A proline, its ring closed back onto its own backbone, sits just after a lysine in a helical stretch of our target, a bacterial type 11 methyltransferase. The binder is a nanobody of 115 residues. The structures and all effects on binding described here are a prediction model's informed guesses, and none has been measured.

Target sequence: MGFYDDQVLPRFTNVALGKPMEPTRARVAEGLSGEVLEIGFGSGRNLPHLSPAVTRLLAVEPAAVGRRLAASRIAATPILVEFVGQDGQQLALPDASVDHVLVTWTLCTIPEVERALDETRRVLRPGGTLRFVEHGRSTNARVAQWQDRLTPIWGKLFGGCHLNRPVDKLIENAGLTLDTVRTYRMGRPEMFAFAYEGSASKQD

Starting nanobody: QVQLVESGGGLVQAGGSLRLSCAASGFTDDGLNMYWYRQAPGKEREWVAAIIEELRTTEYADSVKGRFTISRDNAKNTVYLQMNSLKPEDTAVYYCYVDDWIEYWGQGTQVTVSA

Residues are numbered sequentially along each chain, without an antibody numbering scheme. Each mutant is built on and compared with the best design so far, called the reference.

We begin with D99F, in the nanobody's CDR3. The starting design has no reliable pose, so we cannot say what D99 touches. The predicted effect is strongly positive. F99 rests against the target's P20, probably because a flat aromatic ring suits the nonpolar face of a proline, whereas an aspartate would give up water there for little return. This mutant becomes the reference.

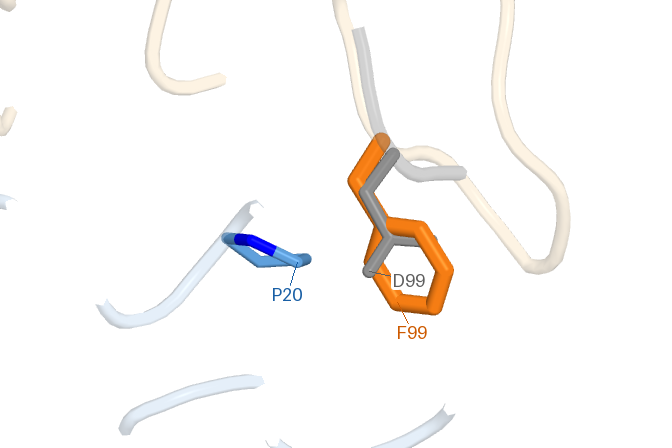
D99F beside the target's P20, with the old side chain in gray, the new one in orange and target residues in blue. These views use one predicted model apiece and draw its polar contacts as dashes; the discussion ignores those that don't recur across predictions.

The next mutant is D29S+E59D+Y97R. In the reference, D29 of CDR1 forms a salt bridge with the target's R188, E59 of CDR2 pairs with R27 and touches P23, and Y97 of CDR3 lies against K19 and P20. The combination is computed to be highly unfavorable, and the model no longer places the nanobody with confidence. Removing one acid, shortening another and putting a positive charge beside a lysine could each hurt, but this mutant cannot separate them.

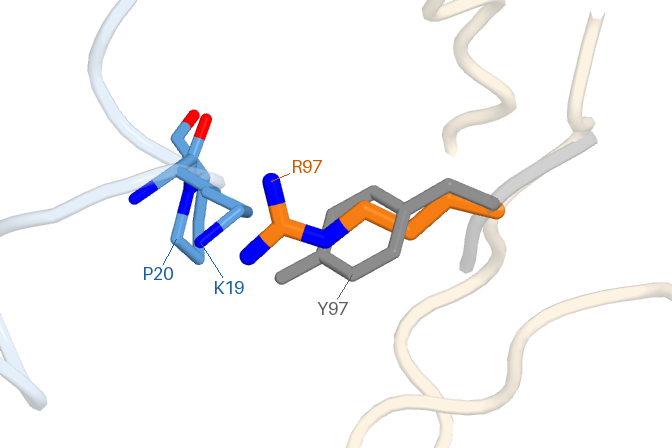
Y97R laid onto the earlier design's pose, with the target's K19 and P20.

I52Y changes a CDR2 isoleucine that touches the target's P23. The calculation strongly disfavors it, and no dependable pose emerges. A likely reading is that the space beside this proline fits a compact hydrophobic group but cannot take a long, rigid tyrosine.

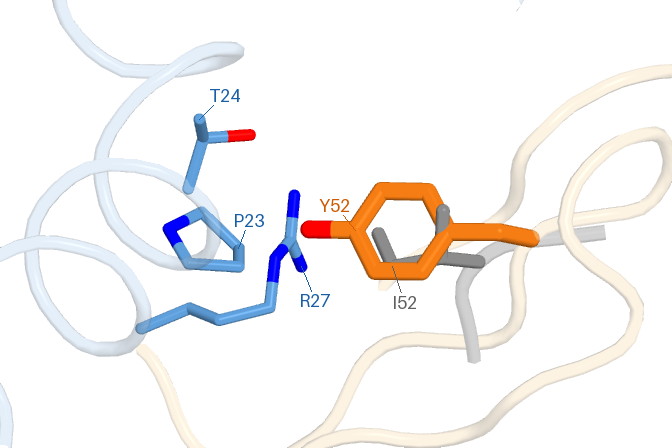
I52Y with the target's P23, T24 and R27.

E59R reverses the charge of the glutamate that touches the target's P23 and pairs with R27. Its predicted effect is sharply negative, leaving the binding geometry uncertain. The change presumably replaces an attraction with repulsion between two arginines.

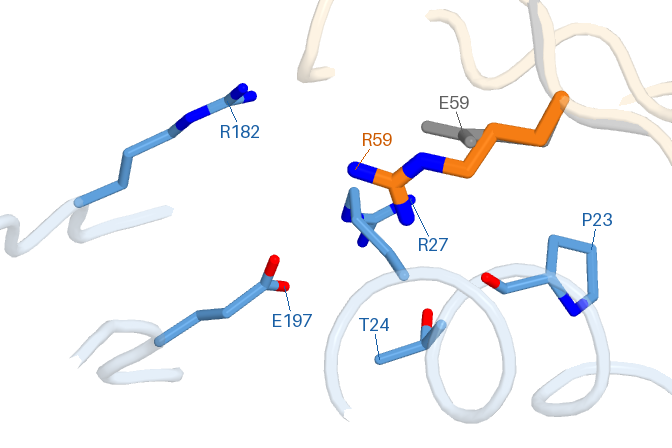
E59R laid onto the earlier design's pose, among target residues including P23, R27 and R182.

G31D+E53W+W101F alters all three CDRs. Neither G31 nor E53 has a consistent contact, while W101 leans on the target's R188 and P189. The computed effect is about neutral, so the reference stays. D31 makes salt bridges with the target's R185 and R188, but W53 finds no steady partner and F101 fails to keep the tryptophan's contacts. A gain at one position may be cancelling a loss at another.

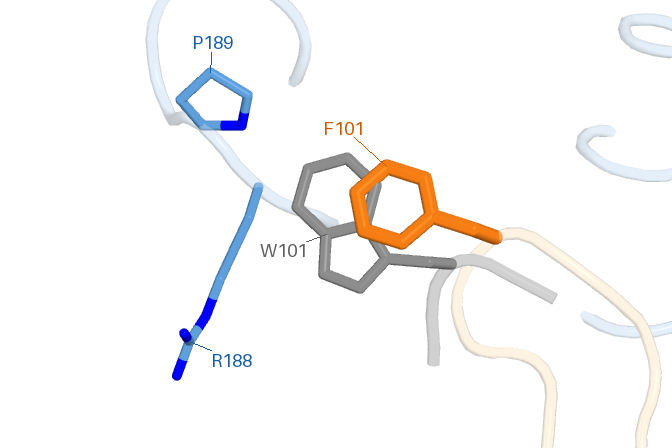
W101F with the target's R188 and P189.

F99L puts leucine in place of the phenylalanine resting on the target's P20. It is heavily disfavored by the calculation. L99 still touches P20 and also reaches V15, so the contacts alone do not explain the drop. Since both aspartate and leucine fare much worse than phenylalanine here, the position probably needs the broad face of a ring as well as hydrophobicity.

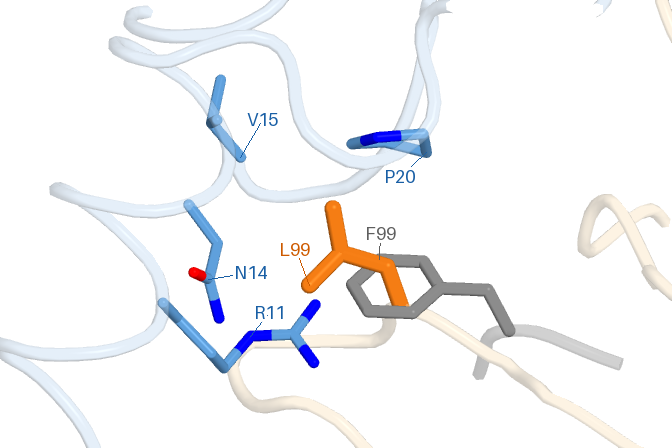
F99L with the target's R11, N14, V15 and P20.

With Y97I, the tyrosine lying against the target's K19 and P20 becomes a branched aliphatic residue. The predicted effect is strongly negative, and the pose becomes unreliable. An aromatic ring can cover both a proline and the hydrocarbon stem of a lysine, which the shorter isoleucine probably cannot.

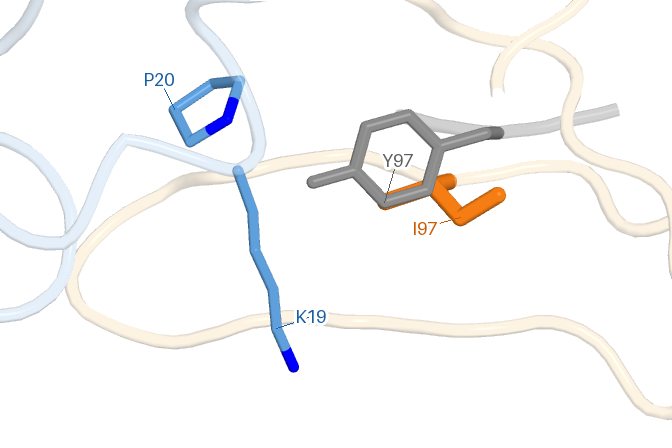
Y97I with the target's K19 and P20.

D29R+I52D+E59L changes the two acids paired with the target's R188 and R27, along with the isoleucine on P23. This mutant is computed to be unfavorable, and it docks differently. R29 now touches the target's L17 and W105 and hydrogen bonds to the backbone of G40, while D52 meets the target's L69 and L59 meets R68 and L69. The changes together seem to spoil the match to the original site, and a fresh set of contacts need not mean a better interface.

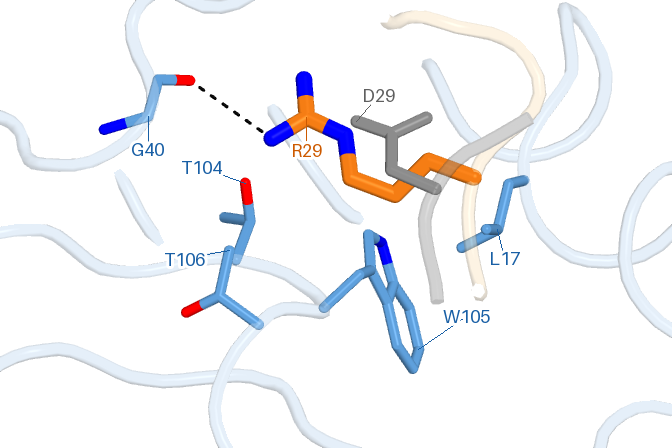
D29R, with the old binder laid onto the new pose, near target residues including L17, G40 and W105.

Y97R now appears alone, replacing the ring that covers the target's K19 and P20. The calculation disfavors it by a wide margin and finds no convincing pose. This change is therefore enough to produce a drop like that of D29S+E59D+Y97R, though the other two changes may be harmful as well. Repulsion from K19 may contribute, but uncharged isoleucine also does badly, so loss of the ring is the simpler shared explanation.

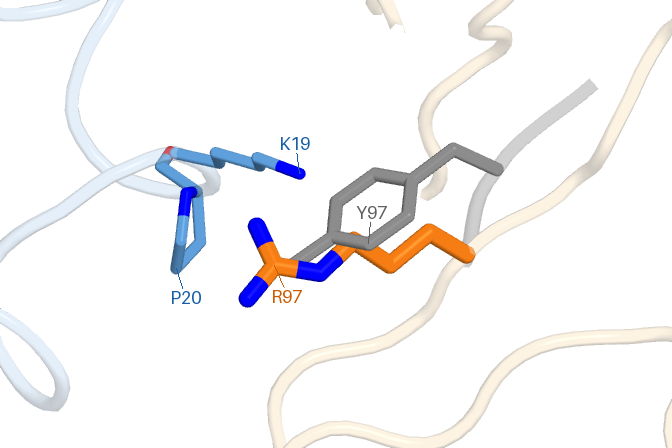
Y97R with the target's K19 and P20.

Y35K concerns a CDR1 tyrosine that touches the target's P20 and P23 and hydrogen bonds to the backbone of P20. It is computed to be very unfavorable, with no settled placement on the target. Tyrosine offers a ring for the prolines and a hydroxyl for the backbone, and a flexible, charged lysine is unlikely to do both jobs.

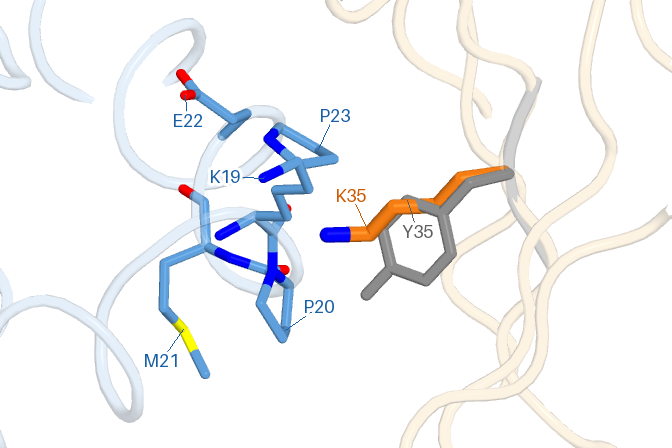
Y35K laid onto the earlier design's pose, with the target's K19 through P23.

A50N changes a small CDR2 residue whose methyl group meets the target's P23. The predicted effect is steeply negative, and confidence in the pose is lost. Asparagine is both larger and more polar, so it may crowd the proline or bury an amide with no hydrogen-bond partner.

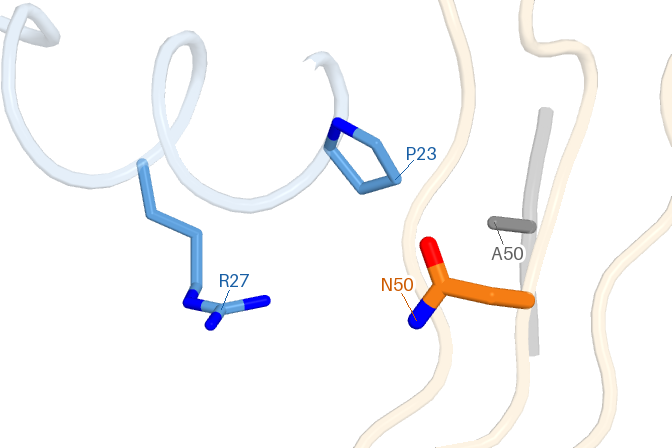
A50N with the target's P23 and R27.

G31D+E53W+E54G revisits two positions that lack steady contacts and adds a change at E54, a CDR2 residue lying against the target's Y184 and R185. This mutant is favored by the calculation. D31 forms salt bridges with R185 and R188 and a backbone hydrogen bond to R185, W53 settles against R185, and G54 only grazes Y184 and R185. Elsewhere the nanobody's L32 gains contact with R188, while D29 loses its close packing on R188 and W47 its contact with the target's A26.

Compared with the neutral G31D+E53W+W101F, this mutant keeps W101 and trims away the side chain at position 54. Either difference could matter, and no single change can take the credit. An added acid between two arginines is at least chemically sensible. All three changes enter the reference.

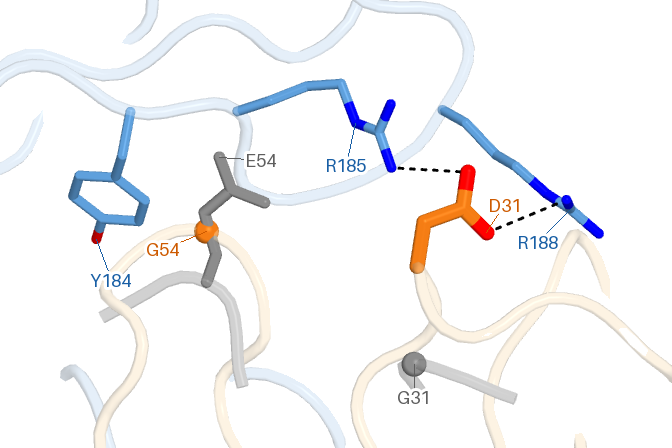
G31D and E54G with the target's Y184, R185 and R188.

T58S removes a methyl group from a CDR2 residue with no consistent target contact. The predicted effect is positive. S58 makes no steady contact either, and the neighboring E59 stops touching the target's P23 while keeping its salt bridge to R27. The contacts do not explain this gain. The change is carried into the reference.

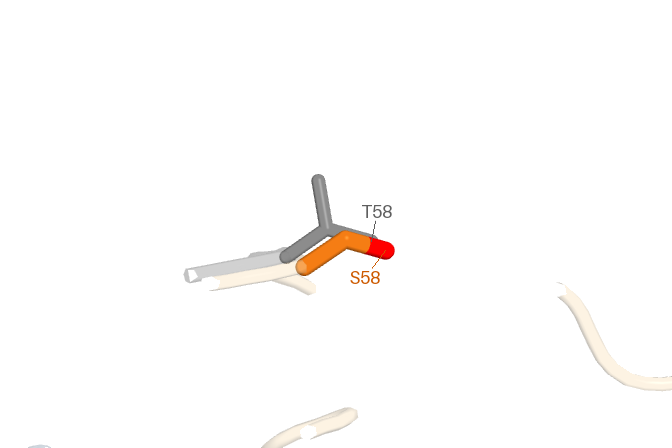
T58S, with no target residue close enough to be drawn.

In Y35L+E59K+W101R, the nanobody gives up the tyrosine on the target's P20 and P23, the glutamate paired with R27, and a CDR3 tryptophan. In the current reference that tryptophan touches the target's W154, P189 and F192 and hydrogen bonds to the backbone of R188. The mutant is computed to be strongly unfavorable and has no trustworthy pose. Losing two aromatic residues and adding positive charge to face an arginine-rich surface are both plausible causes. E59K echoes the earlier charge reversal, but the individual costs are unknown.

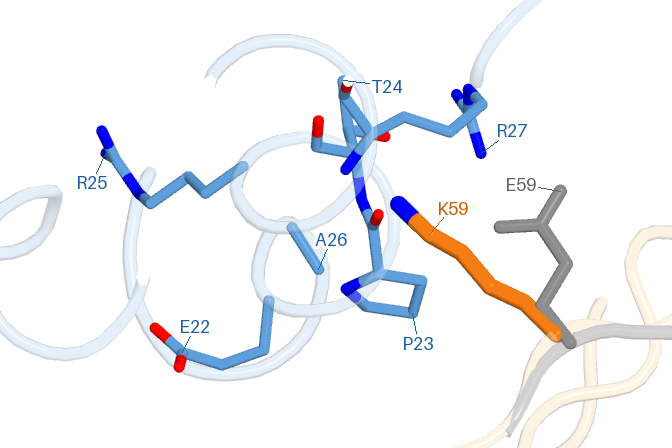
E59K laid onto the earlier design's pose, with the target's E22 through R27.

A50M+Y97V+E103Q changes the alanine on the target's P23, the tyrosine on K19 and P20, and a CDR3 glutamate that touches V15. The predicted effect is markedly negative, and the model cannot settle on a pose. Methionine may be too large at position 50, and valine lacks the ring at position 97, both consistent with the single changes tested there. We learn nothing separate about E103Q.

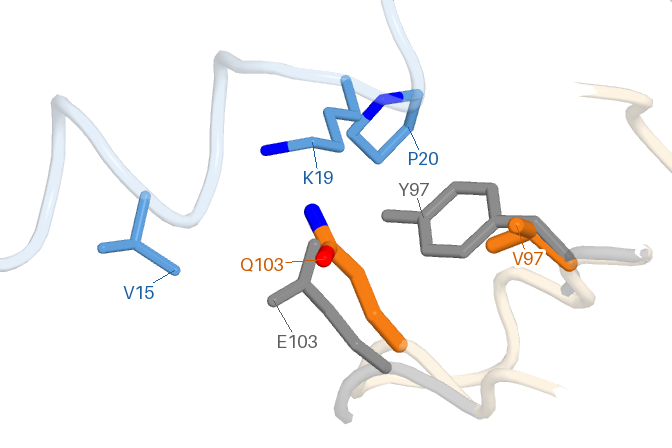
E103Q and Y97V laid onto the earlier design's pose, with the target's V15, K19 and P20.

The best design overall is G31D+E53W+E54G+T58S+D99F. The calculation favors it greatly over the start and gives it a confident interface.

Final nanobody: QVQLVESGGGLVQAGGSLRLSCAASGFTDDDLNMYWYRQAPGKEREWVAAIIWGLRTSEYADSVKGRFTISRDNAKNTVYLQMNSLKPEDTAVYYCYVFDWIEYWGQGTQVTVSA

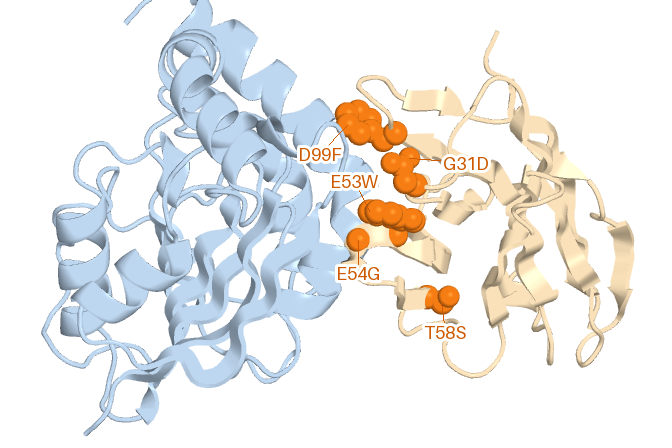
The final complex, with the target in pale blue, the nanobody in pale orange and the side chains that differ from the start as orange spheres.

The predictions favor a binder that covers the target's K19, P20 and P23 with well-fitted rings and small nonpolar groups. Around P20, that means the nanobody's Y35, Y97 and F99, with the framework residues Y37 and W105 also meeting K19. Beside P23, it means a small alanine at position 50 and a compact isoleucine at 52, joined by the framework's W47.

The target's arginines are matched by acids on the binder: E59 for R27, D31 for R185 and R188, and D29 and D100 for R188. The nanobody's W53 lies on R185, and W101 fills the patch formed by W154, P189 and F192. Of these positions only 59 is tested alone, so the others rest on modelled contacts and combined changes. The calculations argue against aliphatic or charged replacements for the rings around P20, larger side chains beside P23, and positive charge facing R27.